# Shaping a nanobody against a Eubacteriales nucleotidyltransferase domain

A loop histidine sits where the starting nanobody's first two CDRs meet its target, the polymerase beta nucleotidyltransferase domain-containing protein from Eubacteriales. The surrounding site mixes hydrophobic and charged side chains. Every structure and outcome here is a model's prediction, untested by experiment.

Target sequence: MVYTLNQIQSMTIPVFKANGIVKAIIFGSYAKGIATEDSDIDICIDSQGKLKGLDFIGLSEDIRKKLQKEVDLIDITHIDNNSKVEQEIKNTGVIIYEV

Starting nanobody: QVQLVESGGGLVQPGGSLRLSCVASGFTGGSIDANWFRQAPGKEREFVAGVIIKTNSLYYADSVKGRFTVSRDDAKNTVYLQMNSLKPEDTGVYYCKRYSTDPIRYLWGQGTQVTVSS

Modelled complex:
């Protein structure tokens, strides 16, 4: 199944709120509109450094279970400046949640 | 070729130790994280331990805390899982998952079997 961005947004907002996330950005194939049934959902989050270790893993699992698809979750503070992944987020990213 | 290869699994008695290795090749931009997961037959895959590369932050599932240790050898592009005081419930296939930044994608290794049995 290939979700629309609106579907992903509506399904994940309660999870982001419950975990104190301040911003979430979809990037990659879903953001570019070229996702297939085999595509993972790529999400970059900002928790203002509040989501640590196991809580981050738990968030990733909660989203995967909600969507029934693999979710590639990364935290904005873990990304090196000027990396390819930072550029991909800047070039393709679509904000799906922001407080 | 971009890949992760796990090794170091085997059969060990309760109370024993094993060290798993996860070697990355083709990661030209490094990685954001390195995480160990495991899966026993008939069960869901579960998180074991991991590291965030930029901050060197280590984190462990409660079931392994104090018994397992994650470490790295960046010169060899290798992440280790030292498993001490092994229990039968640690039995499963252990997988390494790492986010490559160039090329951009998550990778899984093929897994290495760990069996803890008398």
């Amino acid at each position: 199944m290939v979700y629309t961005l609106n579907q992903i947004q509506s399904m994940t907002i309660p999870v982001f709120k419950a975990n104190g996330i301040v911003k979430a950005i979809i990037f990659g194939s879903y953001a570019k509109g070229i996702a297939t049934e085999d595509s993972d959902i790529d999400i970059c989050i900002d928790s203002q450094g509040k989501l640590k270790g196991l809580d981050f893993i738990g968030l990733s699992e909660d989203i995967r279970k909600k969507l029934q698809k693999e979710v590639d979750l990364i935290d904005i503070t873990h990304i090196d400046n000027n990396s390819k992944v930072e550029q991909e987020i800047k070039n393709t990213g679509v904000i799906i949640y922001e407080v | 070729q971009v890949q992760l290869v796990e090794s170091g699994g085997g059969l060990v008695q309760p109370g024993g130790s094993l060290r798993l290795s996860c070697v990355a090749s083709g990661f030209t931009g490094g990685s954001i994280d390195a995480n160990w997961f495991r899966q026993a037959p008939g069960k869901e895959r579960e998180f074991v331990a991991g590291v965030i590369i930029k901050t060197n932050s280590l984190y462990y599932a409660d079931s392994v805390k104090g018994r397992f240790t994650v470490s790295r050898d960046d010169a060899k592009n290798t992440v280790y899982l030292q498993m001490n005081s092994l229990k039968p419930e640690d039995t499963g296939v252990y997988y390494c998952k790492r986010y490559s930044t160039d090329p951009i994608r998550y990778l899984w290794g093929q897994g290495t079997q760990v069996t803890v049995s008398s």

Numbering runs sequentially along each chain, without an antibody scheme, making that histidine H78. Each step edits the incumbent, the best binder so far.

## Step 1: Y106F

Problem: Binder Y106, in CDR3, rests against target D72 and I74 and hydrogen-bonds to the L73 backbone. Does Y106F damage binding?

Solution: It does; predicted binding suffers greatly. No reliable pose emerges. Phenylalanine lacks only the hydroxyl, so that group's hydrogen bonding probably matters.

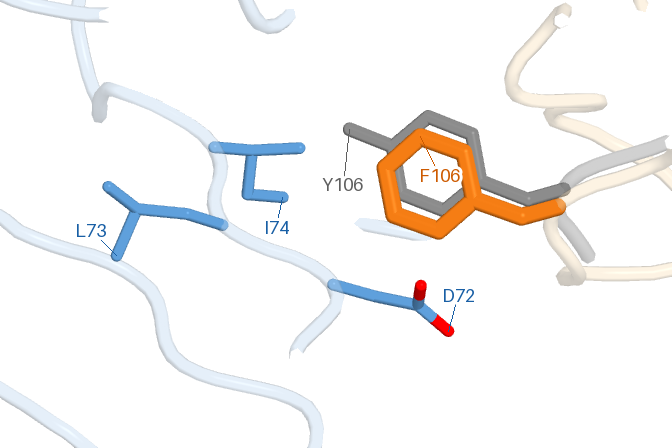
Y106F near target D72, L73 and I74, with the old side chain gray, the new one orange and target residues blue. Here and below, any dashes link polar atoms that lie close in one sampled model; some don't hold up in repeat predictions, and the text doesn't count them.

## Step 2: I104E

Problem: Binder I104, in CDR3, lies against K84, V85 and E88 on a target helix. Should I104E go into the affinity-maturation round?

Solution: No; it severely undermines predicted binding. The binder finds no convincing placement, perhaps because a hydrophobic contact gives way to negative charge beside target E88.

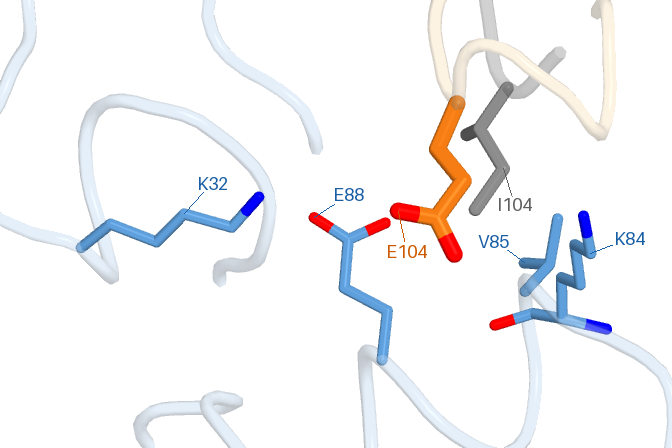
I104E near target K84, V85 and E88.

## Step 3: I52S

Problem: Binder I52, in CDR2, touches target H78. Is I52S likely to strengthen binding?

Solution: No, it is predicted to weaken it sharply. The pose becomes uncertain; serine is probably too small and polar to cover the histidine ring.

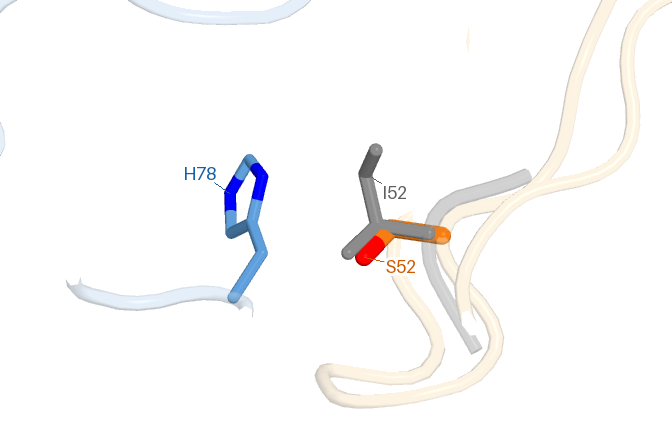
I52S laid onto the earlier design's pose, beside target H78.

## Step 4: Y99M

Problem: Binder Y99, in CDR3, contacts target I74 and V85. Would Y99M count as affinity-maturing?

Solution: No, it erodes predicted affinity. Methionine touches target D72 and I74 but misses V85, while binder I32 loses target I74 and binder I104 loses target K84. The ring may help organize neighbouring contacts.

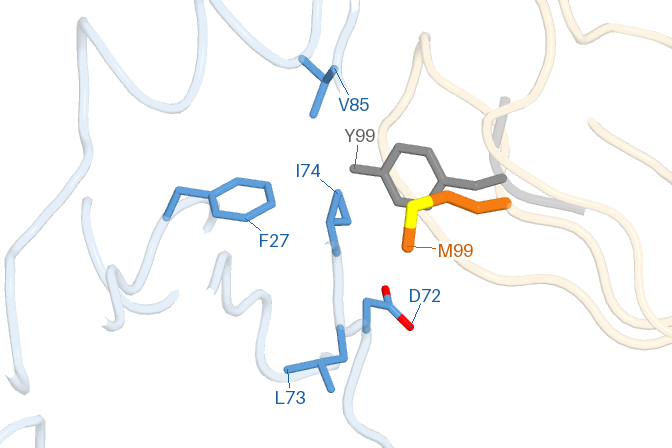
Y99M near target D72, I74 and V85.

## Step 5: I52F

Problem: The starting design remains the incumbent, its I52 touching only target H78. Does I52F damage binding?

Solution: It doesn't; predicted binding improves, and F52 is carried forward. Phenylalanine keeps H78 and adds G53 and F56 on a target helix, so its broad ring plausibly bridges loop and helix.

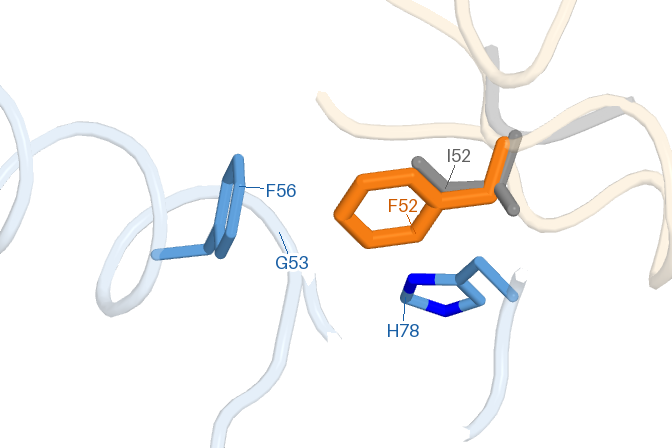
I52F near target G53, F56 and H78.

## Step 6: I32L

Problem: Binder I32, in CDR1, sits against target I74 and H78. Should I32L go into the maturation round?

Solution: Optional; predicted binding seems unaffected, and the incumbent keeps I32. Leucine retains target I74 and swaps H78 for I79, apparently an even trade.

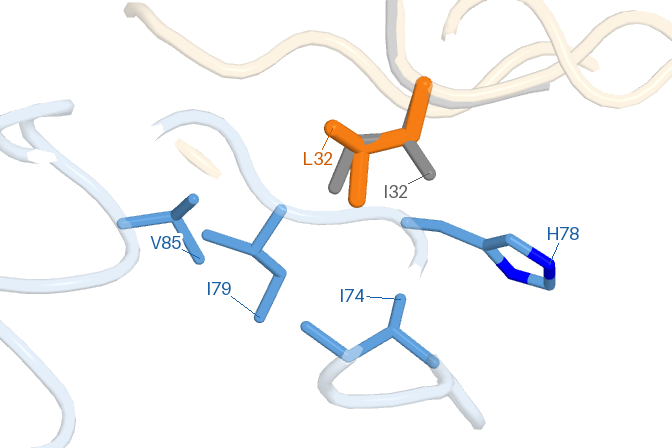
I32L near target I74, H78 and I79.

## Step 7: G30S and S57E

Problem: Binder G30, in CDR1, and S57, in CDR2, have no lasting contact with the target. Are G30S and S57E together likely to strengthen binding?

Solution: Yes, stronger binding is predicted, and both join the incumbent. E57 hydrogen-bonds to the target's G53 backbone, while S30 grazes target D80. This step alone cannot divide the credit.

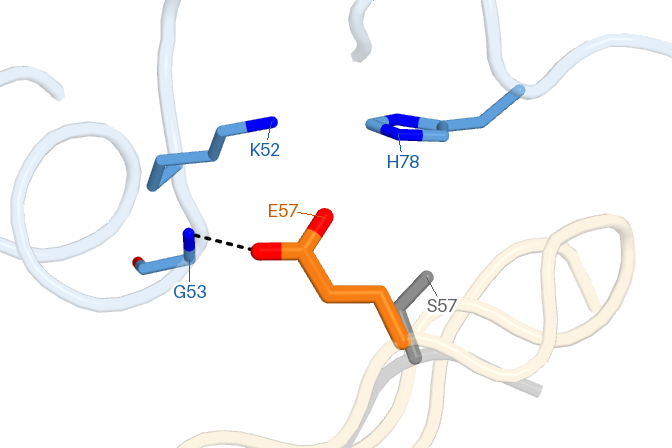
S57E near target K52, G53 and H78.

## Step 8: I32D

Problem: Consider again binder I32, against target I74 and H78. Would I32D count as affinity-maturing?

Solution: No, it badly erodes predicted affinity. No dependable pose remains, probably because burying a carboxylate against hydrophobic target I74 is costly.

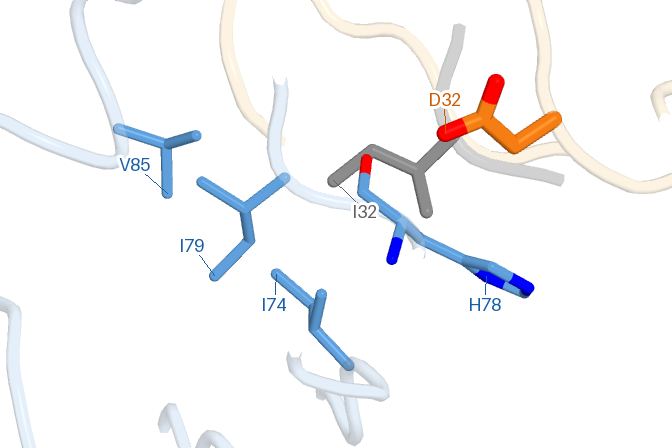
I32D near target I74, H78 and I79.

## Step 9: S30G and F52I

Problem: Binder S30 brushes target D80, and binder F52 spans target G53, F56 and H78. Does reverting both, with S30G and F52I, damage binding?

Solution: It does; predicted binding suffers, and the incumbent stands. Glycine makes no steady contact, and isoleucine reaches only H78. Step 5 suggests that losing the ring contributes.

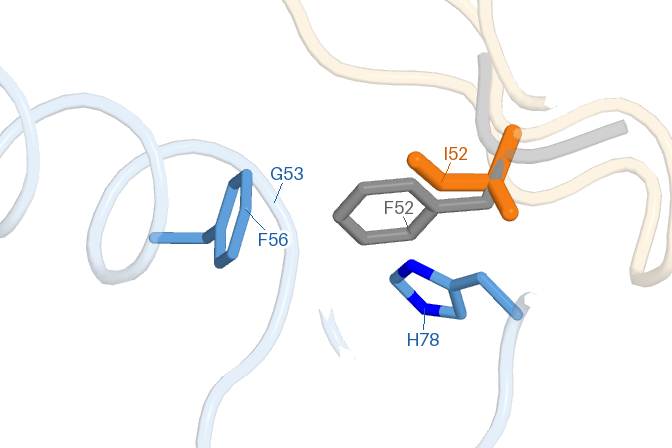
F52I near target G53, F56 and H78.

## Step 10: Y106K

Problem: Binder Y106 now leans on target D72, bonds to it through its own backbone, and hydrogen-bonds to the L73 backbone. Should Y106K go into the maturation round?

Solution: No; it undermines predicted binding. Lysine forms salt bridges with target D40, E70 and D72, but the tyrosine's hydrogen bonds disappear and binder I32 leaves target H78. Charge pairing apparently cannot repay those losses.

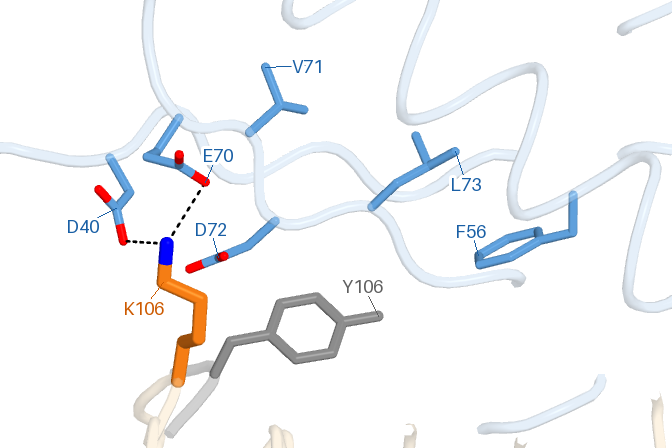
Y106K near target D40, E70, D72 and L73.

## Step 11: Y99I

Problem: Binder Y99 now contacts target D72 and I74. Is Y99I likely to strengthen binding?

Solution: No, much weaker binding is expected. Isoleucine keeps only I74. Like methionine, it seems a poor substitute for the long, flat tyrosine.

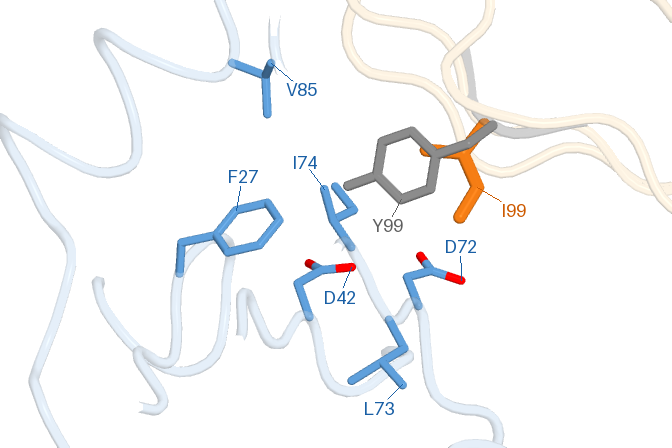
Y99I near target D72, I74 and V85.

## Step 12: F52L

Problem: Binder F52 meets target G53, F56 and H78. Would F52L count as affinity-maturing?

Solution: No, predicted affinity falls steeply. Leucine touches only H78. Binder K54 gains a salt bridge to target D80 but loses H78 and its hydrogen bond to the I79 backbone. Hydrophobicity alone seems insufficient here.

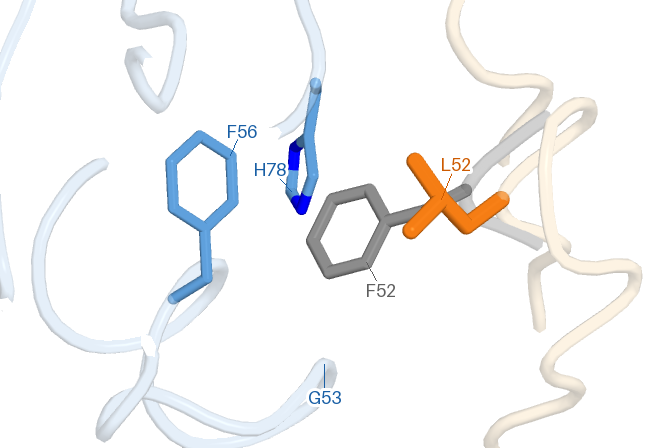
F52L near target G53, F56 and H78.

## Step 13: F52V

Problem: The incumbent's F52 still covers target G53, F56 and H78. Does F52V damage binding?

Solution: It does; modelled binding suffers. Valine reaches only H78, and binder E57 loses its bond to target G53, again suggesting that the ring's reach matters. The contacts do not clearly explain why valine costs less than leucine.

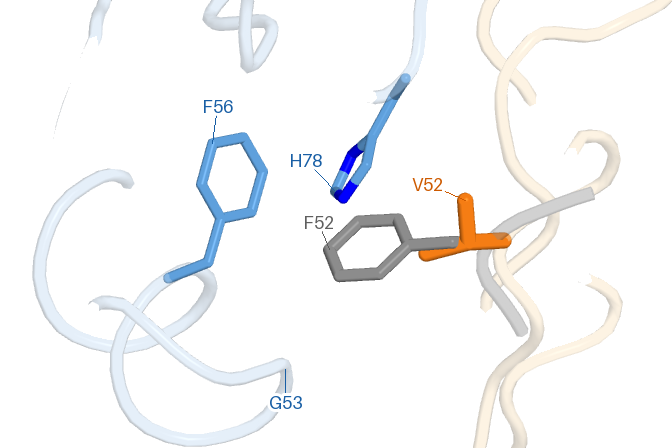
F52V near target G53, F56 and H78.

## Step 14: T55I

Problem: Binder T55, in CDR2, just skims target H78. Should T55I go into the maturation round?

Solution: Optional; computed binding seems unaffected, and T55 stays. Isoleucine settles against H78, but extra packing there apparently adds little.

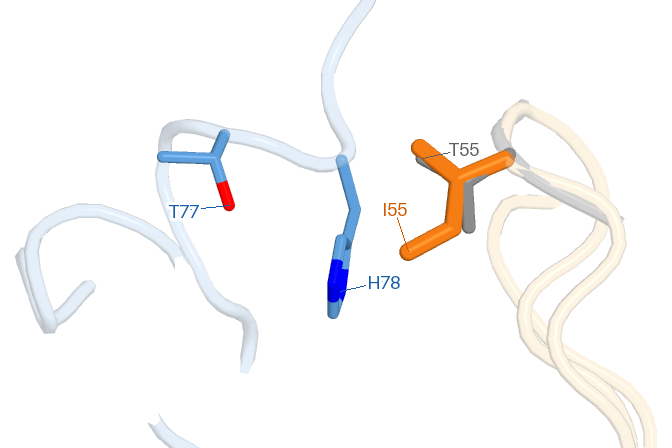
T55I near target T77 and H78.

## Step 15: E57Y

Problem: Binder E57 hydrogen-bonds to the backbone of target G53. Is E57Y likely to strengthen binding?

Solution: No, it is predicted to weaken it. Tyrosine lies against target K52 and G53 without that bond, suggesting that the polar interaction outweighs added surface.

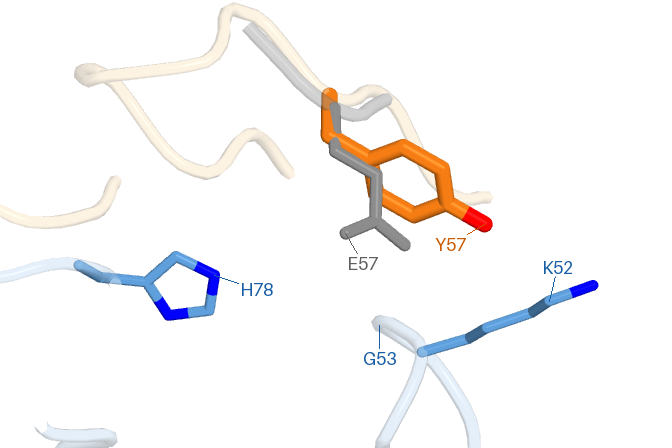
E57Y near target K52, G53 and H78.

## Step 16: P103E

Problem: Binder P103, in CDR3, makes no persistent target contact. Would P103E count as affinity-maturing?

Solution: Yes, predicted affinity matures, and E103 joins the incumbent. It has no steady target contact either, yet binder T55 now meets target H78, Y99 regains target V85, and T101 forms a backbone-to-backbone hydrogen bond with that valine. Binder D102 loses its salt bridge to target K84. Removing proline's constraint may let the loop settle better.

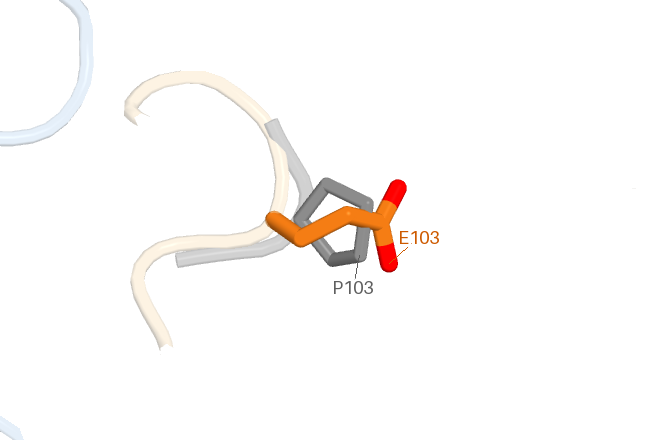
P103E, with no target residue close enough to draw.

## Step 17: F52P

Problem: In this incumbent, F52 again contacts target G53, F56 and H78. Does F52P damage binding?

Solution: It does; predicted binding suffers greatly. Proline keeps only H78. Binder T55 loses that histidine and E57 loses target K52 and G53, although binder R45 gains a salt bridge to target E70. Besides removing the aromatic ring, proline may distort CDR2.

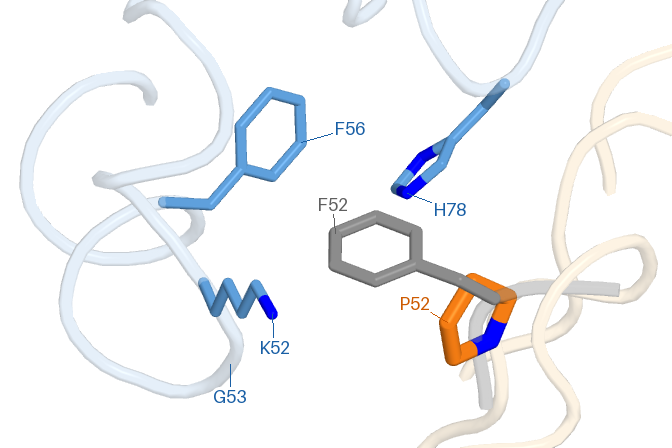
F52P near target K52, G53, F56 and H78.

## Step 18: S30G

Problem: Binder S30 now hydrogen-bonds to target D80. Should S30G go into the maturation round?

Solution: Optional; predicted binding seems unaffected, and S30 stays. The bond vanishes, while binder I104 picks up target F27. Serine looks dispensable here, which points toward S57E as the useful replacement in step 7.

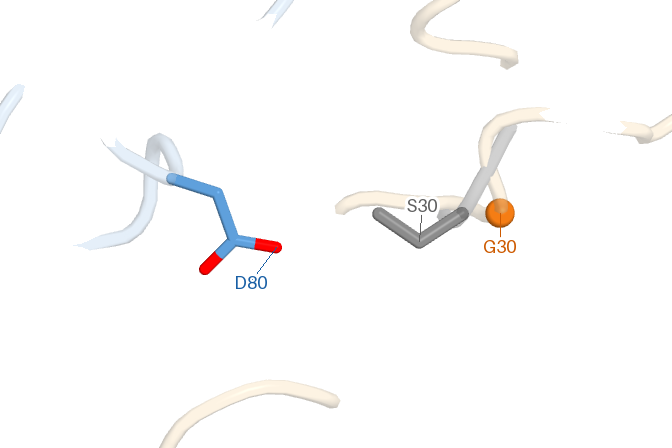
S30G near target D80.

## Step 19: Y59E

Problem: Binder Y59, in CDR2, rests on target G53 and I57. Is Y59E likely to strengthen binding?

Solution: No, far weaker binding is predicted. Glutamate keeps G53 but loses I57. Binder T55 leaves target H78 and E57 loses its bond to target G53, while binder R45 pairs with target E70. A charge probably suits this hydrophobic helix face poorly.

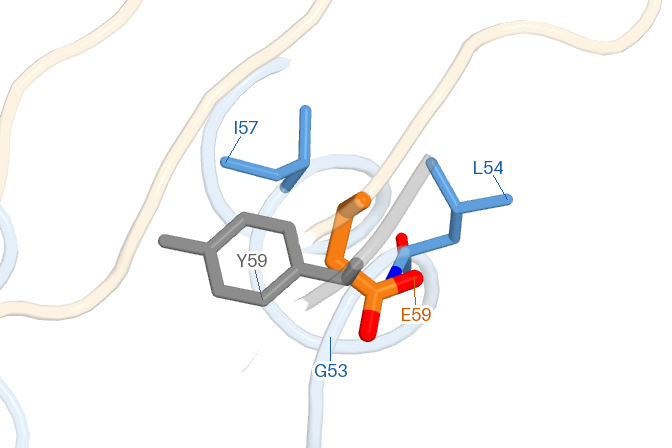
Y59E near target G53, L54 and I57.

## The resulting design

The best design overall comes from step 16. It carries G30S, I52F, S57E and P103E, has a confidently modelled interface, and is predicted to bind far better than the start.

Final nanobody: QVQLVESGGGLVQPGGSLRLSCVASGFTGSSIDANWFRQAPGKEREFVAGVFIKTNELYYADSVKGRFTVSRDDAKNTVYLQMNSLKPEDTGVYYCKRYSTDEIRYLWGQGTQVTVSS

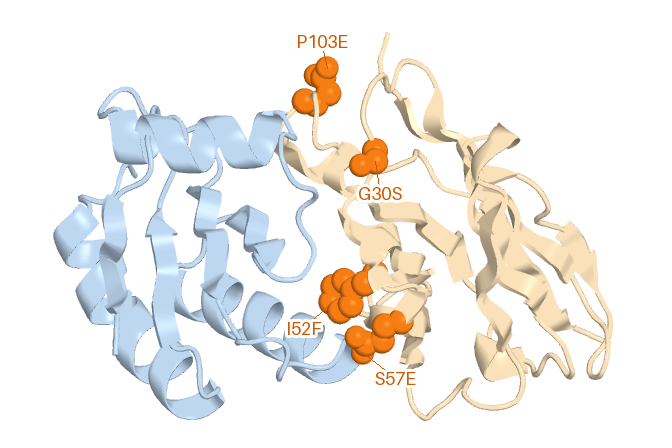
The whole final complex, with the target pale blue, the binder pale orange and side chains that differ from the start as orange spheres.

What does this target want from a binder? The predictions favor aromatic side chains in specific places: binder F52 between target H78 and the helix bearing G53 and F56, Y59 against target I57, Y99 over target I74 and V85, and Y106 with its hydroxyl intact at the target's D72–L73 strand. Framework F47 also contacts target L54 and I57, though no step tests it.

They also favor isoleucine or leucine at binder position 32, isoleucine at 104, and glutamate at 57 to bond with the target's G53 backbone. Glutamate outperforms proline at 103, apparently through its neighbours, while positions 30 and 55 tolerate the alternatives tried. The predictions argue against acids at binder positions 32, 59 and 104, nonaromatic residues at 52 and 99, and trading hydrogen bonds to the target's backbone at 57 or 106 for extra packing or salt bridges.